Designing a minibinder against (3R)-hydroxymyristoyl-[acyl-carrier-protein] dehydratase

Let's begin with a phenylalanine, an aromatic ring on a strand that offers both side chains and backbone to a partner. It belongs to our target, (3R)-hydroxymyristoyl-[acyl-carrier-protein] dehydratase from Gammaproteobacteria. Every structure and binding effect here is computed, and none is measured.

The target: MMLPEETGRSLEHSSATFCLTLSPELFWFKGHFPQQALLPGVTQIHWAVHYATEAFALNRRFSGIDVVKFQRPLFPGESVVLTLSWDEEKGRLSFQYRCQDAIASSGRIDLCL

Our starting minibinder: GPDREQIFVWIIDRDGRLMYIDLQPNEEGALAWAREKIENLTDEERREIESINVQVMGPDGRKVKRTITVNPGMTREEIIEQIERAIRELLREQ

Predicted structure:
Amino acid sequence: MMLPEETGRSLEHSSATFCLTLSPELFWFKGHFPQQALLPGVTQIHWAVHYATEAFALNRRFSGIDVVKFQRPLFPGESVVLTLSWDEEKGRLSFQYRCQDAIASSGRIDLCL
Amino acid sequence: GPDREQIFVWIIDRDGRLMYIDLQPNEEGALAWAREKIENLTDEERREIESINVQVMGPDGRKVKRTITVNPGMTREEIIEQIERAIRELLREQ
């Protein structure tokens, strides 16, 4: 299992929201880490790009990471809300993961033509 | 956080899509990940790679990036050597 369970979505022109459940069976928890499973930060970046590409019908190249902040771990079984915002003029994807109405992570990704 | 170095290494396919990405806090981790990843690519994945990118973000928010174009004739060891050089050089620039 490479992607979380999607329990809802809301799509707009330049923004999208995805409600996700982090199944304990996700591949990304294996060995990360043996004493306490948590969702890798880079997995959160990869998923943000994956969902944004679908939501905004992007045909863009991954070209850089402008900023990323990981403020709290995400654990197996948690439900998260992924919020995405696309700035076509700058070629920038903004993402935020929230868990229990608190920010878990956020960032901006460069996607070029 | 922004108070520590962040070493991103990512691999892009020929359509510009993200194949793999990793984040490491130090040189040792980044070098280990890169070697293990490149050594364990399938032949199909190896043929799909367009570039490998290294980005180091320092505690002051400064970013430096190096792109390694992967040619069909490059061996896995040549790719690993270029990644290792890029990581070391970018860390010296920070």

That phenylalanine is the target's Phe62. Our changes are all in the binder, and each design is built on the working design, the best so far, which only an improvement replaces.

1. We change glutamine 6 to leucine and glutamate 50 to lysine. Gln6, on the first strand, grazes target Val68; Glu50, on the third, forms a salt bridge with target Arg61. Binding after these changes is predicted to be far weaker. Leu6 finds no steady contact, and binder Gly16 loses its backbone hydrogen bond with target Phe62. Lys50 sits near Arg61, probably turning attraction into repulsion.

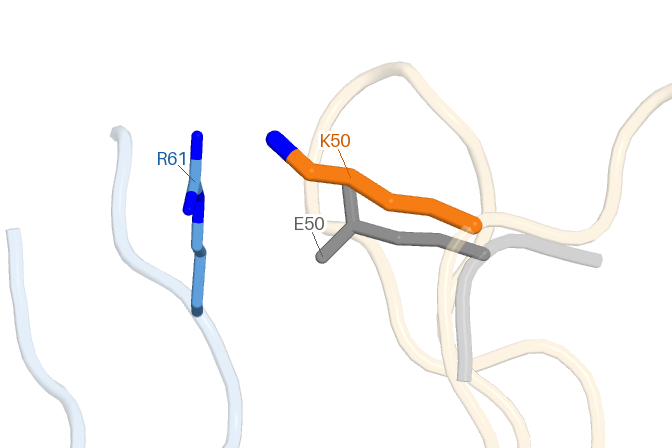
Glutamate 50 to lysine beside target Arg61, with the old side chain gray, the new one orange and target residues blue. In every panel, a dashed line is a polar contact in that particular model; the text counts only contacts that most of the models share.

2. Next come leucine 23 to glutamate and methionine 57 to isoleucine. Leu23 rests against target Phe70, while Met57 brushes target Ile65, Asp66 and Val67. This variant is expected to keep roughly the working design's affinity. Glu23 hardly reaches the target, but Ile57 packs against Ile65, perhaps compensating.

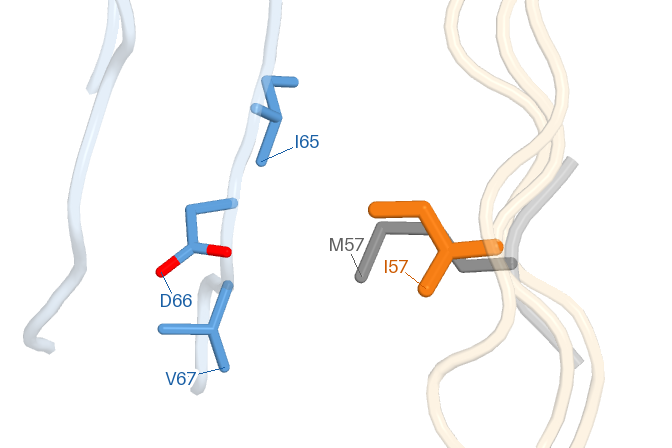
Methionine 57 to isoleucine, with target Ile65, Asp66 and Val67.

3. Now we try glutamine 6 to arginine, beside target Val68, and glutamate 93 to alanine, at a helix position without steady target contact. Set against the working design, this is a weaker predicted binder. Neither new residue holds a contact. Binder Ile12 and Gly16 let go of target Phe62, but they do so harmlessly in design 2, leaving the drop unexplained.

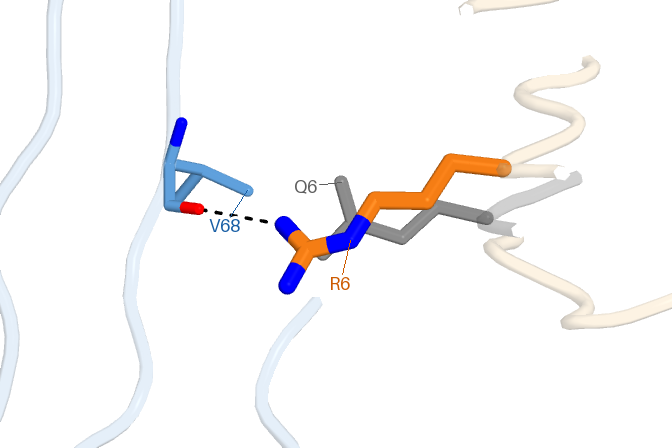
Glutamine 6 to arginine, with target Val68.

4. We change aspartate 15 to glutamate and glutamate 50 to glutamine. Asp15, in a loop, skims target Arg61, Glu50's salt-bridge partner. The computed strength of binding shrinks. Glu15 remains marginal, while Gln50 hydrogen-bonds to Arg61. A neutral amide is probably an incomplete substitute for the charge.

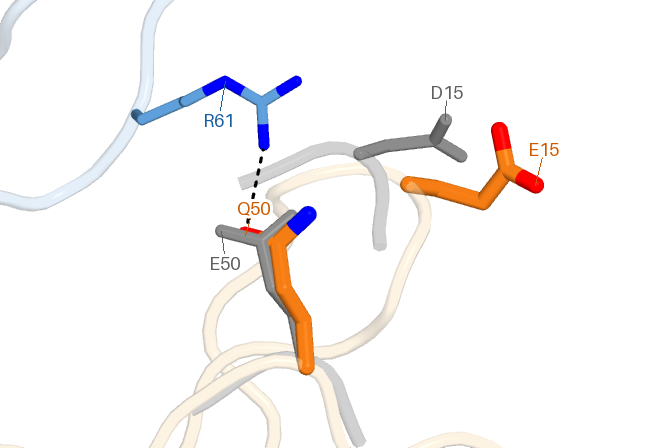
Glutamate 50 to glutamine and aspartate 15 to glutamate, with target Arg61.

5. Here we combine glutamine 6 to arginine, near target Val68, with glutamate 50 to lysine, at the bridge to target Arg61. Predicted binding afterwards is far weaker. The model cannot place the binder reliably, so we have no contacts to read, though repulsion from Arg61 is again plausible.

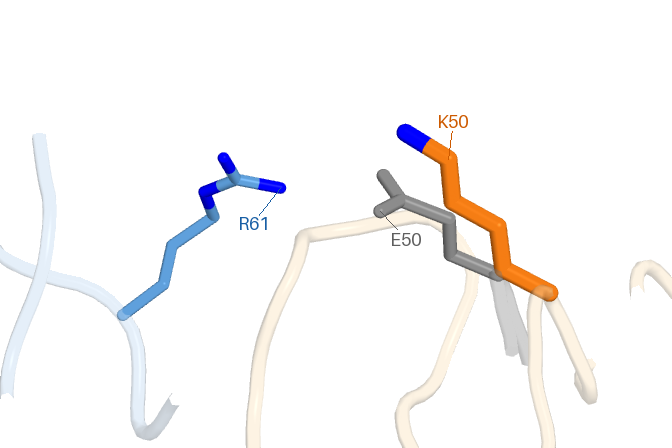
Glutamate 50 to lysine, with target Arg61.

6. We take arginine 14 to aspartate and lysine 63 to glutamine. Arg14 lightly touches target Arg61; Lys63, on the fourth strand, lies against target Asp66 and forms a salt bridge with it. The variant should, by prediction, retain about the same affinity. Asp14 stays peripheral, and Gln63 hydrogen-bonds to Asp66's backbone, suggesting that this bridge is replaceable.

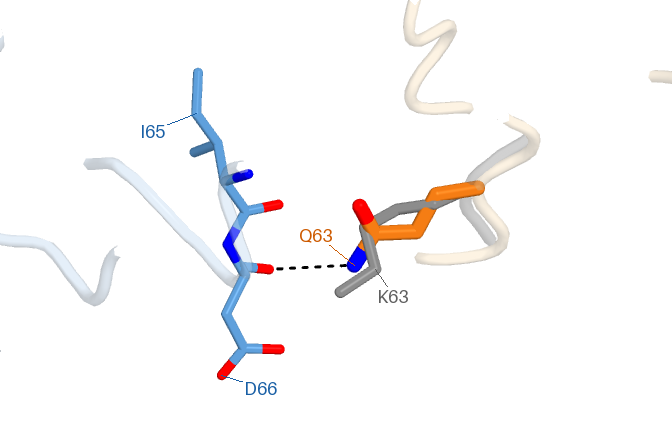
Lysine 63 to glutamine, with target Ile65 and Asp66.

7. Now it is isoleucine 21 to leucine and lysine 63 to aspartate. Ile21, on the second strand, packs against target Val42, and Lys63 pairs with target Asp66. Compared with the working design, the modelled binder is far weaker. Leu21 reaches target Val42, Ile45 and Phe62, but Asp63 disengages, and binder Leu18 loses its hydrogen bond to target His46. Repulsion between the aspartates may contribute, although we cannot separate the changes.

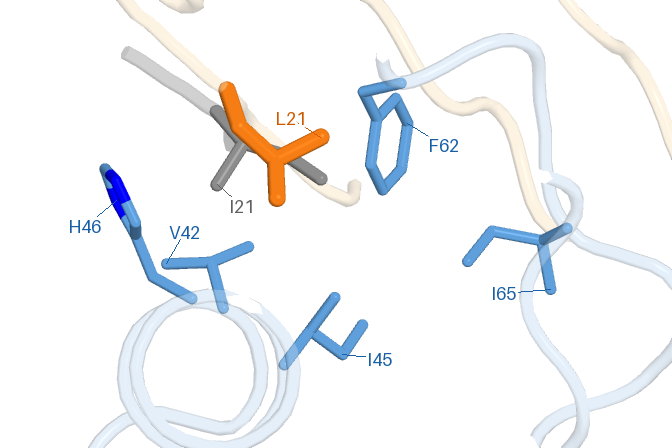
Isoleucine 21 to leucine, with target Val42, Ile45, His46, Phe62 and Ile65.

8. We pair leucine 18 to glutamate with glutamate 50 to lysine. Leu18, in a loop, nestles against target His46 and Phe62, its backbone bonding to His46; Glu50 holds target Arg61. The expected strength of binding shrinks sharply. No dependable arrangement emerges. A charge likely suits Leu18's spot poorly, but Lys50 could account for the loss by itself.

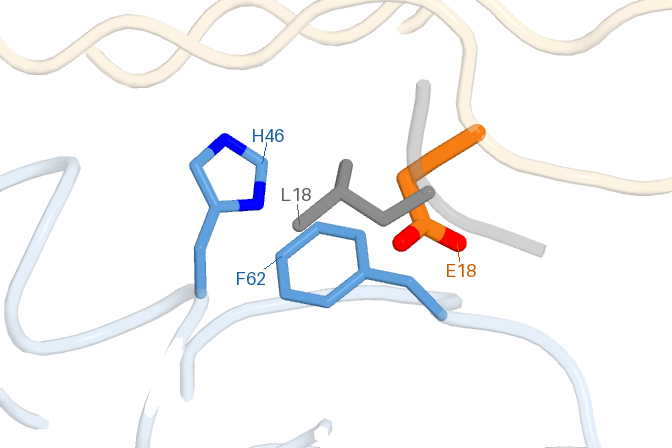
Leucine 18 to glutamate, with target His46 and Phe62.

9. On the first strand, we change tryptophan 10 to glutamate and isoleucine 12 to glutamate. Trp10 covers target Phe62, Gly64 and Ile65, and Ile12 leans on Phe62. Binding after this is computed to be far weaker. The binder's position becomes uncertain, presumably because carboxylates are costly to bury against a largely nonpolar patch.

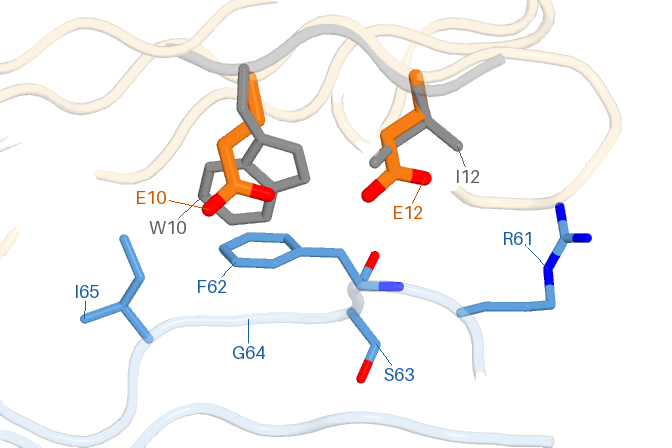
Tryptophan 10 and isoleucine 12 to glutamate, laid onto the earlier design's pose, with target Arg61 through Ile65.

10. Next are isoleucine 12 to phenylalanine, where the binder meets target Phe62, and lysine 63 to phenylalanine, where it pairs with target Asp66. This variant is predicted to lose much of its affinity. We get no trustworthy complex. One ring may crowd Phe62, and the other offers Asp66 no polar partner.

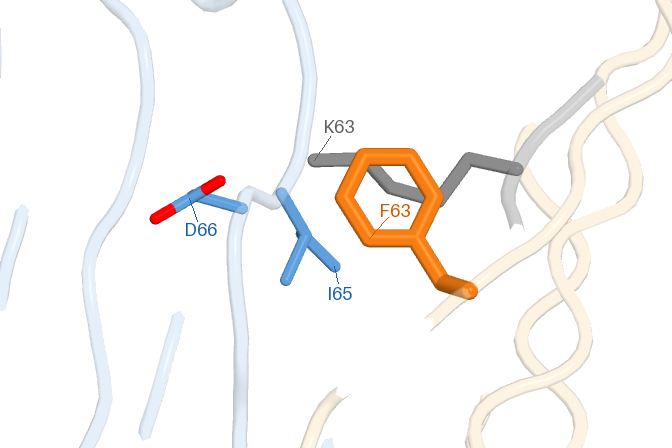
Lysine 63 to phenylalanine, with target Ile65 and Asp66.

11. We try isoleucine 12 to threonine and methionine 19 to alanine. Ile12 packs against target Phe62, while Met19 only brushes target His46. Set against the working design, this is a stronger predicted binder, so we carry both changes forward. Thr12 just grazes Phe62, and Ala19 remains marginal. Smaller side chains might ease the fit, but the contacts do not explain the gain.

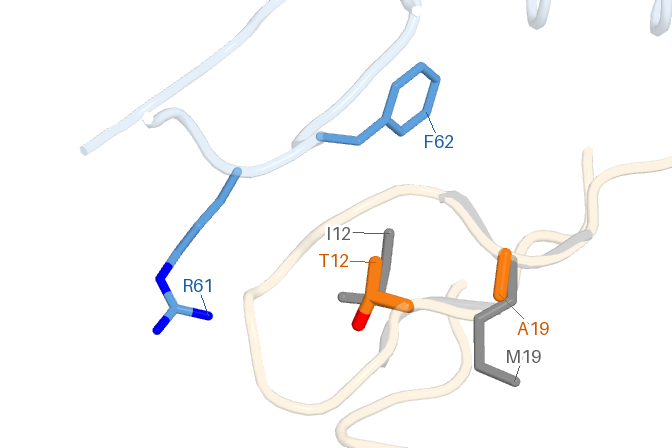
Isoleucine 12 to threonine and methionine 19 to alanine, with target Arg61 and Phe62.

12. We change tryptophan 10 to proline and lysine 65 to arginine. Trp10 now lies over target Phe62, Ser63 and Gly64; Lys65 hydrogen-bonds to Ser63's backbone. The modelled strength of binding shrinks greatly. No convincing placement is found. Proline is the likelier cause, since it removes the broad ring and tends to disrupt strands.

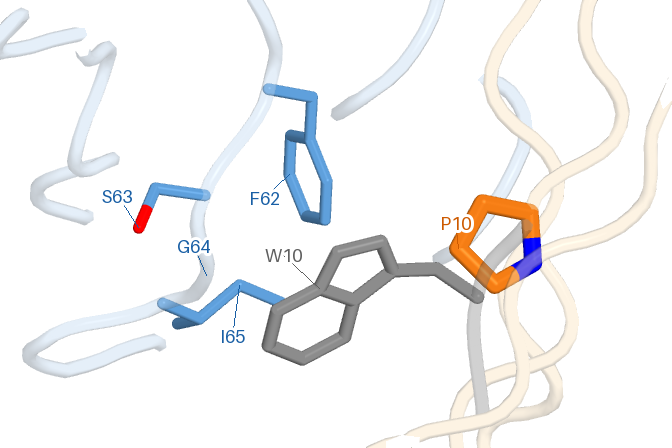
Tryptophan 10 to proline, with target Phe62, Ser63, Gly64 and Ile65.

13. On the third strand come serine 51 to glutamate and asparagine 53 to glycine, neither original residue steadily touching the target. Binding after these changes is predicted to be stronger, and both join the working design. The new residues make no steady contact either, but binder Ile21 now packs against target Phe62, so the benefit may be indirect.

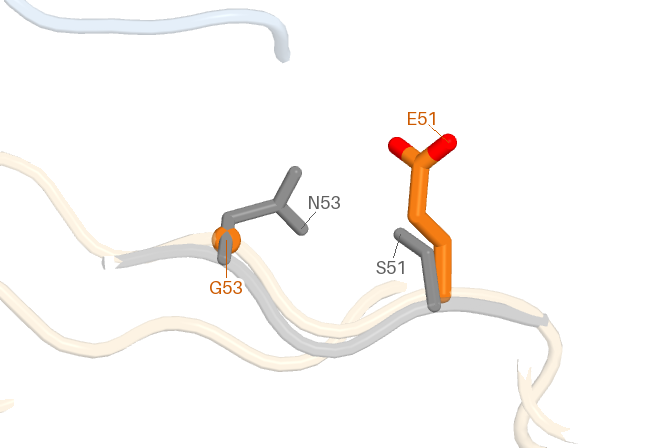
Serine 51 to glutamate and asparagine 53 to glycine, with no target residue near enough to draw.

14. We take aspartate 13 to glutamate and lysine 65 to glutamate. Asp13 skims target Arg61, and Lys65 bonds to target Ser63's backbone. The variant is expected to keep about the same affinity. Glu13 drifts clear, and Glu65 scarcely reaches Ser63. Binder Lys63 trades target Asp66 for target Asp110 and Ile65's backbone, possibly preserving the balance.

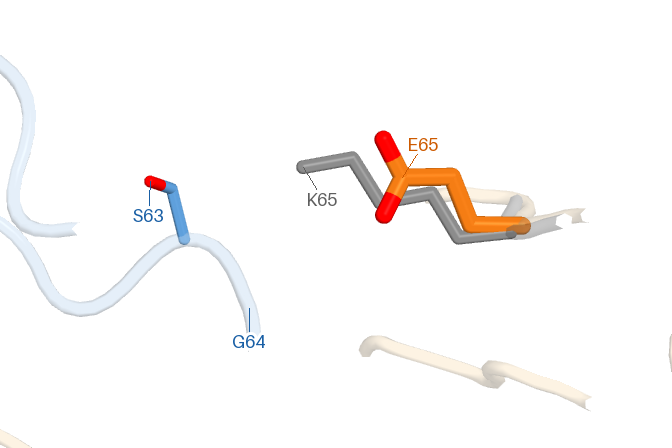
Lysine 65 to glutamate, with target Ser63 and Gly64.

15. Now we try phenylalanine 8 to valine and aspartate 15 to tyrosine. Phe8 packs against target Ile45, Ile65 and Val68; Asp15 brushes target Arg60 and Arg61. Beside the working design, this is a roughly equivalent predicted binder. Val8 keeps only Ile65, and Tyr15 has no steady partner. Binder Leu23 picks up target Val42 and Ile45, perhaps filling in.

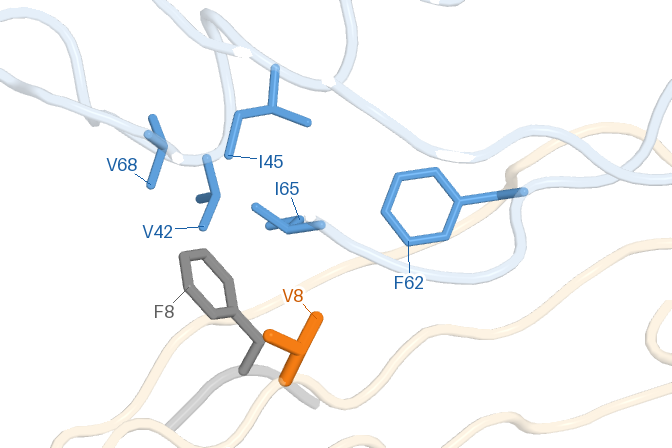
Phenylalanine 8 to valine, with target Val42, Ile45, Phe62, Ile65 and Val68.

16. We change aspartate 22 to tryptophan and lysine 65 to asparagine. Asp22 grazes target Val42, and Lys65 bonds to target Ser63's backbone. The computed strength of binding shrinks steeply. Both new residues make only glancing contact. Binder Phe8 leaves target Ile45, and binder Lys63 loses its bond to target Asp66's backbone. Design 14 tolerates losing the Ser63 bond, so the cause remains unclear.

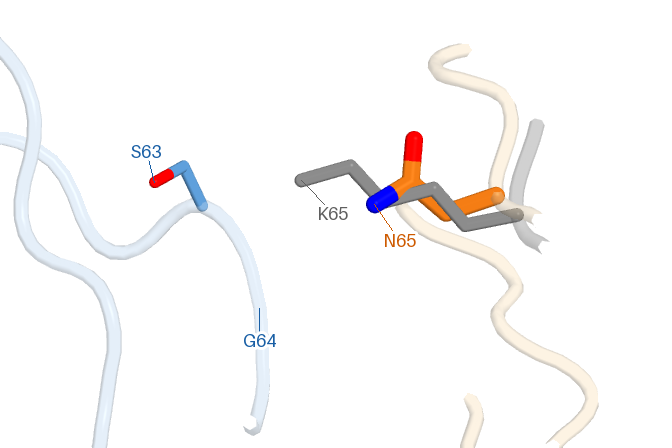
Lysine 65 to asparagine, with target Ser63 and Gly64.

Our best is design 13, carrying Thr12, Ala19, Glu51 and Gly53. Its interface is confidently modelled, and its predicted binding is far stronger than the starting design's.

Its sequence: GPDREQIFVWITDRDGRLAYIDLQPNEEGALAWAREKIENLTDEERREIEEIGVQVMGPDGRKVKRTITVNPGMTREEIIEQIERAIRELLREQ

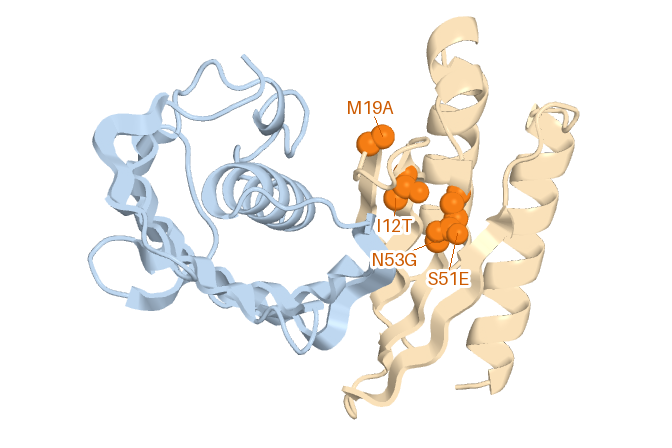
The final complex, with the target pale blue, the binder pale orange and side chains that differ from the start as orange spheres.

So what does this target want? The predictions favor nonpolar cover around its Phe62, supplied by binder Trp10, Leu18 and Ile21, with Phe8 against target Ile65, where valine also seems tolerable. They favor an acid at binder position 50, facing target Arg61, and lysine or glutamine at 63, facing target Asp66. Hydrogen bonds from binder Gly16, Leu18, Gln55 and Lys65 complete the interface, though those from Gly16 and Lys65 appear dispensable. Smaller residues at binder positions 12 and 19 are favored as a pair, as are Glu51 and Gly53.

The predictions argue against lysine at binder position 50 and, less certainly, glutamate at 10, 12 or 18, proline at 10, aspartate at 63, and phenylalanine at 12 or 63. Because the changes come in pairs, these preferences remain inferences.